A tyrosine on an acidic stretch of helix marked the site studied on the target, a DMP19 family protein from Massilia. The binder was a 112-residue nanobody, numbered sequentially.

Target sequence: MEPGARGFMDECYEALEQAGQCIDRIAEPCRSALIVRGAMAIFHNGGCQYFFEGDFPDKPDYAMIVEAFRRVGLTGIADDLAGLVALFPFEAPHLHVEKRMALLDDPSPDFDTARARLDDRVFAIDCDQVDQVLDEYILRTRVR

Starting nanobody: EVQLVESGGGLVQAGGSLRLSCVASGIKLYRGPVAWYRQPPGNERDWVATIIWGHPKYADSVKGRFTVSRDNAKNTLYLQMNSLEPEDTATYYCWDDDNKIWGQGTLVTVSS

This is the structural model for those sequences.
């Protein structure tokens, strides 16, 4: 069979390298595929805790990450992530790791509930299923 | 013909340091998520560290002691291990997430 999403992902990584790792300069389907692949790798290593303890590569606005999940069809994760991000009680949470850490260390009950729901959802989908989702996204988008 | 080859393991006393290398052929390591795992004797393989787009992440048990990095020109992933403890004794494996491939492993033994 063709290399599928894995072969196209090599092209996406090359484009990202040529753009100086600037995700804003990357066109679809590569932009959303790169973001979802990277985010799911982080989520699978340590859930929402790990995702928010550090900065996502190139520090995109969390809205961009939410949109990437929505574009590839992982709308449950997109909705849960958006709801969780809305619970940060300060502006531009993607830029303030220390404020995120403070909230993670003493979370509200609403944040804990939203975090647990997103964790359940991301751990319910494995690497092969993520690859399949990205394959489908790439195929339907490249034709356009 | 995609391969990952680890090296740099050996015997070291507690408190010592080692630097592991993982050299890739047939793929470029800096493109996708790459990771280090370890398998203690008689146990399952545990996650140690990952690099995504040049950004490292670590398991709690190794934070502050281990550093993952890579040299794109040499297509090599490194794991610098400091303040080693006997509990760090394991076979260490390199993993490439996009290609779903493991290296052969390199044994690290930390004596007390």
């Amino acid at each position: 069979m063709e290399p599928g999403a894995r072969g196209f992902m090599d092209e996406c990584y090359e484009a990202l390298e040529q753009a100086g790792q600037c995700i804003d300069r990357i066109a679809e389907p590569c932009r959303s595929a790169l973001i979802v692949r990277g985010a799911m790798a982080i989520f699978h290593n340590g859930g929402c805790q790990y995702f928010f303890e550090g900065d996502f590569p190139d520090k995109p606005d969390y809205a961009m990450i939410v949109e990437a999940f929505r574009r590839v069809g992982l709308t449950g994760i997109a909705d849960d992530l958006a709801g969780l991000v809305a619970l940060f009680p300060f502006e531009a949470p993607h830029l303030h790791v220390e404020k995120r850490m403070a909230l993670l260390d003493d979370p509200s009950p609403d944040f804990d509930t939203a975090r647990a729901r997103l964790d359940d959802r991301v751990f319910a989908i494995d690497c092969d299923q993520v690859d399949q989702v990205l394959d489908e996204y790439i195929l339907r988008t490249r034709v356009r | 013909e995609v391969q990952l080859v680890e090296s740099g393991g050996g015997l070291v006393q507690a408190g010592g340091s080692l630097r592991l290398s993982c050299v890739a052929s047939g793929i470029k390591l800096y493109r996708g998520p790459v990771a280090w795992y370890r398998q203690p004797p008689g146990n399952e393989r545990d996650w140690v560290a990952t690099i995504i787009w040049g950004h490292p992440k670590y398991a709690d048990s190794v934070k502050g002691r281990f550093t993952v990095s890579r040299d794109n020109a040499k297509n090599t992933l490194y794991l610098q291990m400091n303040s080693l403890e006997p509990e760090d004794t394991a076979t260490y494996y390199c993993w490439d997430d996009d290609n779903k491939i493991w290296g052969q492993g390199t044994l690290v033994t930390v004596s007390s």

All structures and effects described here were computed, and none was checked by experiment. Each round altered the parent sequence, the best design so far, and only predicted improvements were carried forward.

In round 1, D97V+D98G was computed to be strongly negative for binding. In CDR3, Asp97 had made little contact, but Asp98 had hydrogen-bonded to target Tyr13 and formed a salt bridge with target Arg37. Losing these links may have mattered, although the variant could not be placed reliably.

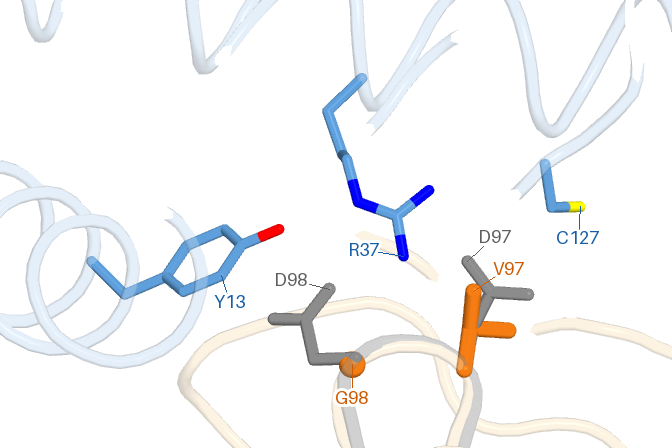
D97V+D98G overlaid on the parent pose near target Tyr13 and Arg37, with old side chains gray, new ones orange and target residues blue. Here and below, any dashes link polar atoms that lie close in one sampled model; the discussion ignores those that don't recur across predictions.

Given A59L+D97Y+D98F in round 2, the variant was expected to roughly equal the parent sequence in binding. Binder Tyr97 hydrogen-bonded to target His44, and Phe98 lay against target Arg37 and Val130, perhaps offsetting lost salt bridges to target Arg37 and Asp131. Binder position 59 made no lasting contact.

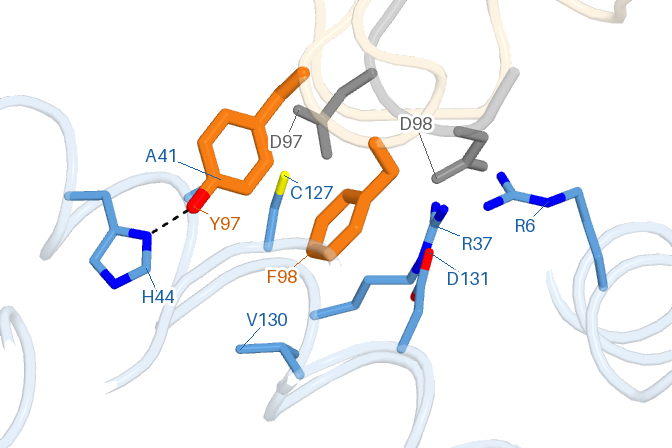
D97Y+D98F beside target Arg37, His44 and Val130.

The G32W+I52T+N99W variant of round 3 was predicted to associate about as readily as its parent. In a shifted pose, Trp32 in CDR1 reached target Arg37 and Cys127, while Thr52 in CDR2 hydrogen-bonded to target Tyr50. Binder Trp99 found no steady partner, and the salt bridge to target Asp131 disappeared, possibly cancelling the gains.

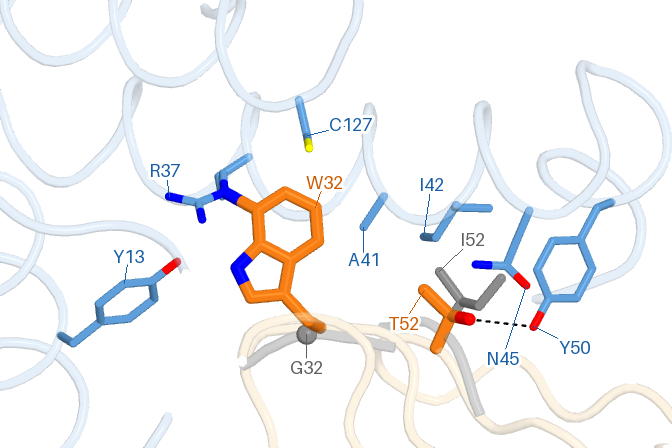
G32W+I52T near target Arg37 and Tyr50, with the parent overlaid on the new pose.

In round 4, G32T+I52V+D98T was computed to be negative for binding. Binder Asp98, the partner of target Tyr13 and Arg37, was again removed, but without a dependable pose the cause remained uncertain.

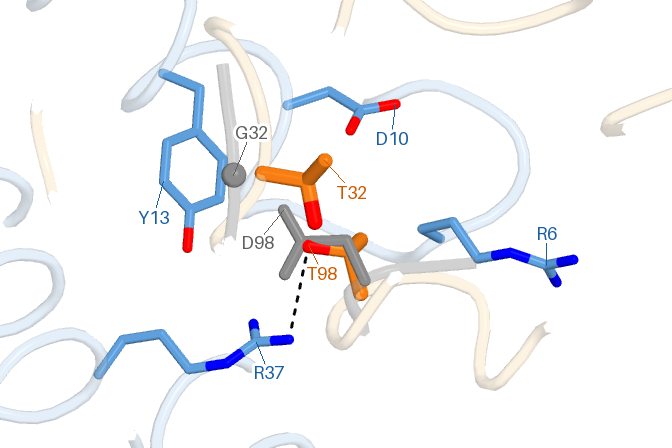
G32T+D98T near target Tyr13 and Arg37.

Given I52V+K57G+D97E in round 5, the variant was expected to surpass the parent sequence, and it was carried forward. The smaller binder Val52 kept contact with target Ile42 and exchanged target Pro57 for Gly38. Binder Gly57 hydrogen-bonded through its backbone to target Tyr50, while Glu97 remained peripheral. Binder Arg31 also gained a salt bridge to target Glu17. No single substitution could be credited.

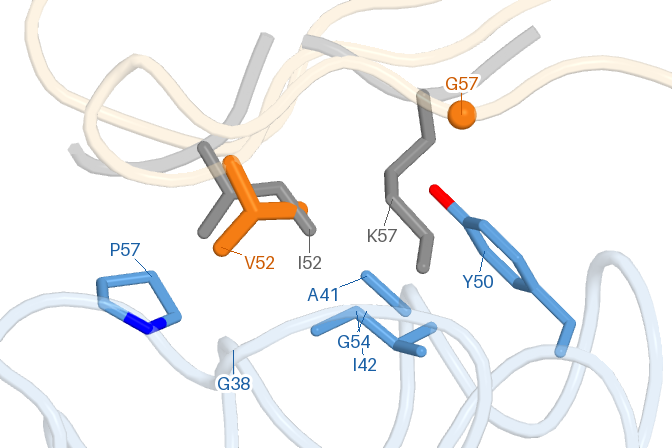
I52V+K57G beside target Gly38, Ile42 and Tyr50.

The R31H+W53L variant of round 6 was predicted to associate about as readily as its parent. His31 in CDR1 traded the salt bridge to target Glu17 for a hydrogen bond to target Asp10. Leu53 in CDR2 covered part of the tryptophan's hydrophobic patch, including target Phe56 and Pro57, which apparently sufficed.

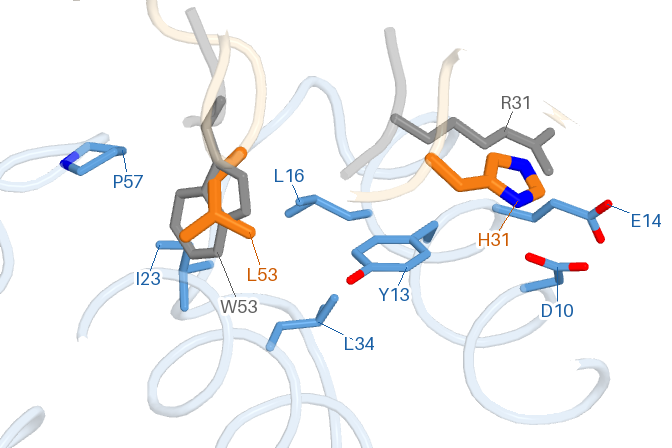
R31H+W53L near target Asp10, Tyr13 and Pro57.

In round 7, G26Q+P33A+N99S was computed to be flat for binding. Shortening binder Pro33 removed packing against target Arg37 and Ala41, but the pose moved and binder Val52 picked up target Ala41 and Tyr50, perhaps compensating. The other new side chains made no persistent contact.

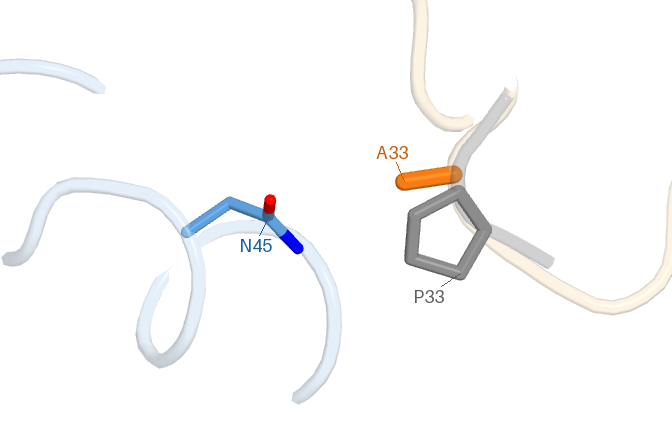
P33A near target Asn45, with the parent overlaid on the new pose.

Given W53L+H55I in round 8, binding was expected to stay about level. Both new CDR2 residues touched target Pro57, although position 53 covered less surface and position 55 lost its hydrogen bond to the backbone of target Asp55. Those interactions appeared dispensable here.

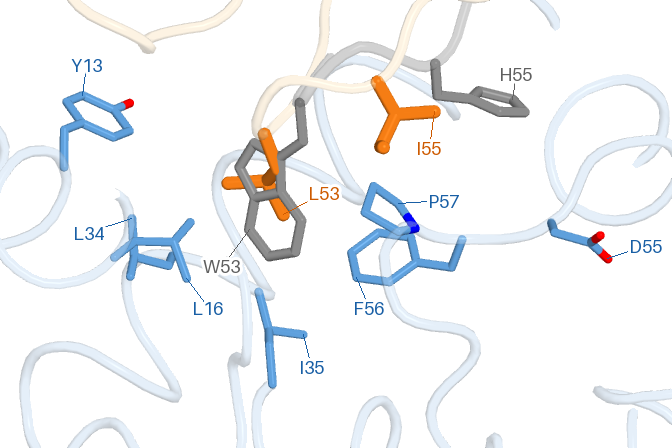
W53L+H55I beside target Asp55, Phe56 and Pro57.

The R31H+D98L variant of round 9 was predicted to associate far more readily and became the parent sequence. Binder His31 hydrogen-bonded to target Asp10 and Glu14, while Leu98 gave up the salt bridge to target Arg37 and rested against target Arg6 and Tyr13. Since His31 had brought no net gain in round 6, the leucine's nonpolar packing, alone or together with the histidine, was the likely source.

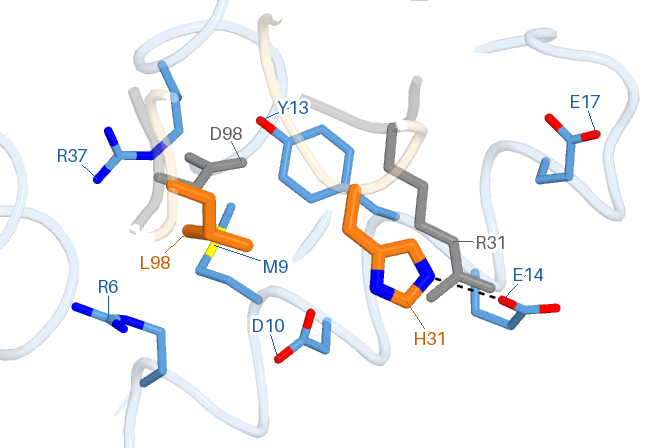
R31H+D98L near target Arg6, Asp10, Tyr13 and Glu14.

In round 10, W53L+G54S+H55I was computed to be flat for binding. Binder Leu53 and Ile55 both met target Phe56, and Ser54 added a hydrogen bond to target Gln21. These contacts may have balanced the loss of the broad tryptophan ring.

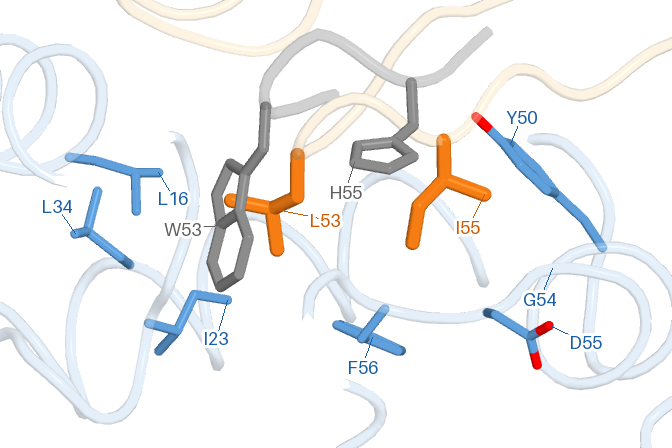
W53L+H55I beside target Ile23, Tyr50 and Phe56.

Given Y30A+I51W in round 11, the variant was expected to bind better and replaced the parent sequence. Binder Ala30 lost the tyrosine's hydrogen bond to target Glu14, and Trp51, like the isoleucine before it, made no steady contact. Binder His55 newly reached target Ile42, hinting at an indirect adjustment of CDR2, but the contacts did not clearly explain the gain.

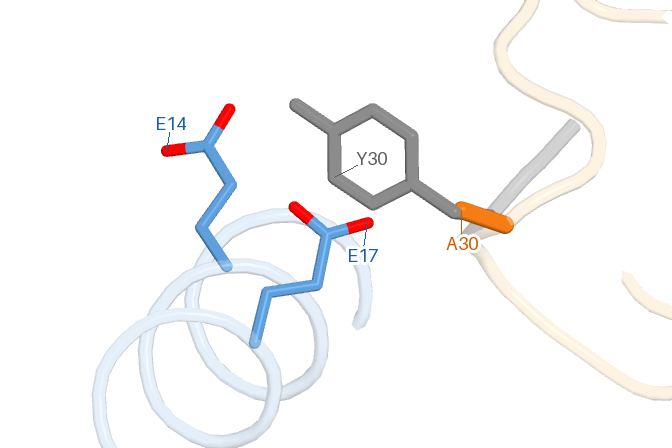
Y30A near target Glu14 and Glu17.

The H31Y+L98D variant of round 12 was predicted to associate far less readily than its parent. Binder Tyr31 hydrogen-bonded to target Glu14 but lost target Asp10. Binder Asp98 recovered the salt bridge to target Arg37 at the expense of packing against target Arg6 and Met9, suggesting that charge pairing could not replace the histidine and leucine contacts.

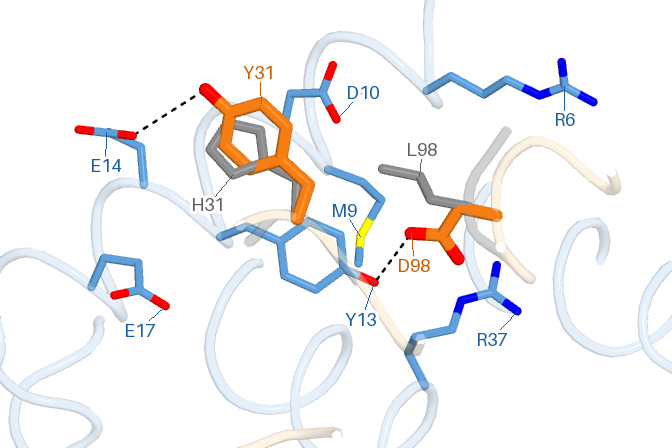
H31Y+L98D near target Met9, Asp10, Tyr13 and Arg37.

In round 13, H55Y+K100E was computed to be strongly negative for binding. Binder Tyr55 preserved the histidine's contacts. In CDR3, however, Lys100 had formed a salt bridge with target Asp131, whereas Glu100 placed a negative charge beside target Asp128 and Asp131. Repulsion was the likelier cause, though it was not isolated.

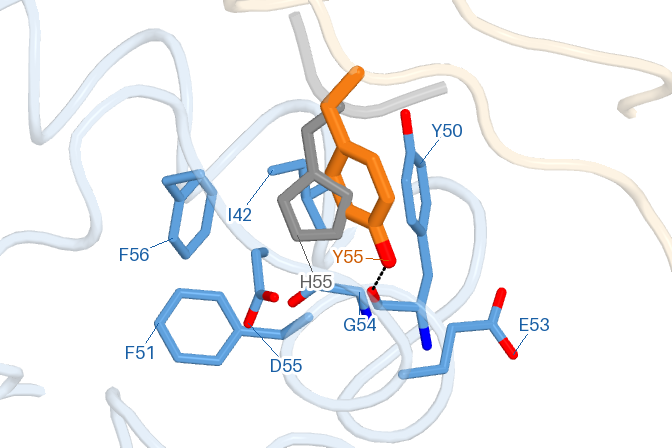
H55Y beside target Ile42, Tyr50 and Phe56.

Given V52I+H55Q+L98I in round 14, the variant was expected to fall far short of the parent sequence. Binder Ile52 kept the valine's partners, but Gln55 lost the hydrogen bonds to target Tyr50, and Ile98 lost target Met9 and Tyr13. The pose moved, separating binder His31 from target Asp10. Side-chain shape, beyond hydrophobicity, may therefore have mattered at position 98.

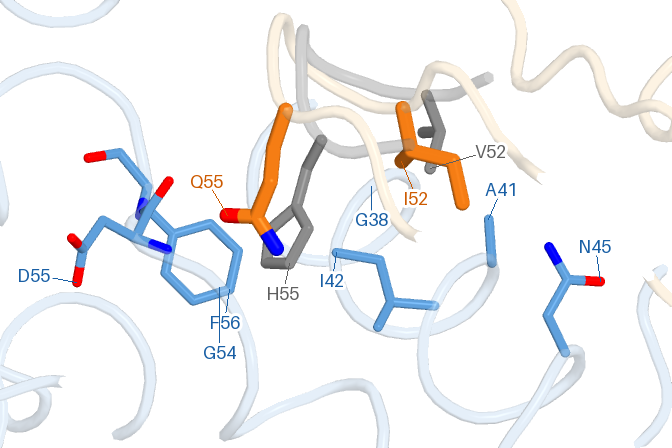
V52I+H55Q near target Gly38, Ile42 and Phe56.

The T50S+V52D+G54R variant of round 15 was predicted to associate far less readily, and no reliable pose emerged. Binder Thr50 had hydrogen-bonded to target Asn45 and Tyr50, while binder Gly54 had only grazed the surface. Replacing binder Val52 with a carboxylate against target Gly38 and Ile42 was a plausible liability, because burying charge is costly.

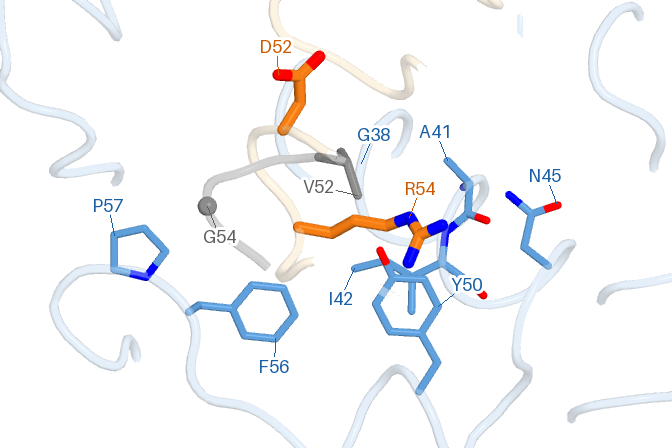
V52D+G54R overlaid on the parent pose near target Gly38, Ile42 and Pro57.

In round 16, H55F+G57K+L98D was computed to be strongly negative for binding. The pose shifted, and binder Phe55 lost the hydrogen bonds to target Tyr50, although Lys57 bonded to the target backbone. Binder Asp98 paired with target Arg6 and Arg37 but left target Met9 and Tyr13 and approached the like-charged target Asp131. Changes in either loop could have been responsible.

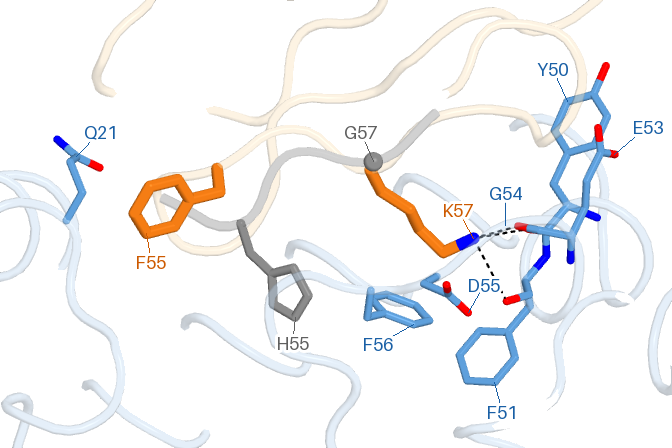
H55F+G57K near target Gln21, Tyr50 and Phe56, with the parent overlaid on the new pose.

The best design, from round 11, carried Y30A+R31H+I51W+I52V+K57G+D97E+D98L. Its interface was modelled with confidence, and it was predicted to bind far better than the starting nanobody.

Final sequence: EVQLVESGGGLVQAGGSLRLSCVASGIKLAHGPVAWYRQPPGNERDWVATWVWGHPGYADSVKGRFTVSRDNAKNTLYLQMNSLEPEDTATYYCWDELNKIWGQGTLVTVSS

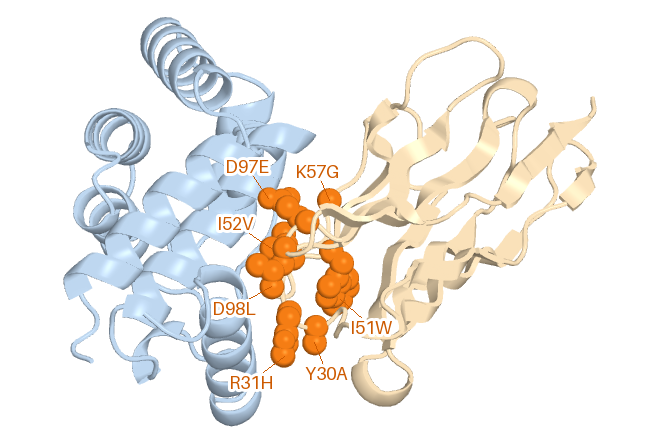
The final complex, with the target pale blue, the binder pale orange and substituted side chains as orange spheres.

Overall, the predictions favored histidine at binder position 31 to hydrogen-bond to target Asp10, paired with leucine at 98 against target Arg6, Met9 and Tyr13, and lysine at 100 opposite target Asp131. In CDR2, they favored a small uncharged residue at 52 and a hydrophobic one at 53, either tryptophan or leucine, beside target Phe56. Binder Thr50, His55 and Gly57 supplied hydrogen bonds to target Tyr50, supported by packing from framework Trp47. Although substitutions were only assessed in combination, the predictions argued against acidic residues at binder positions 52 and 100, and against replacing Leu98 with aspartate or isoleucine.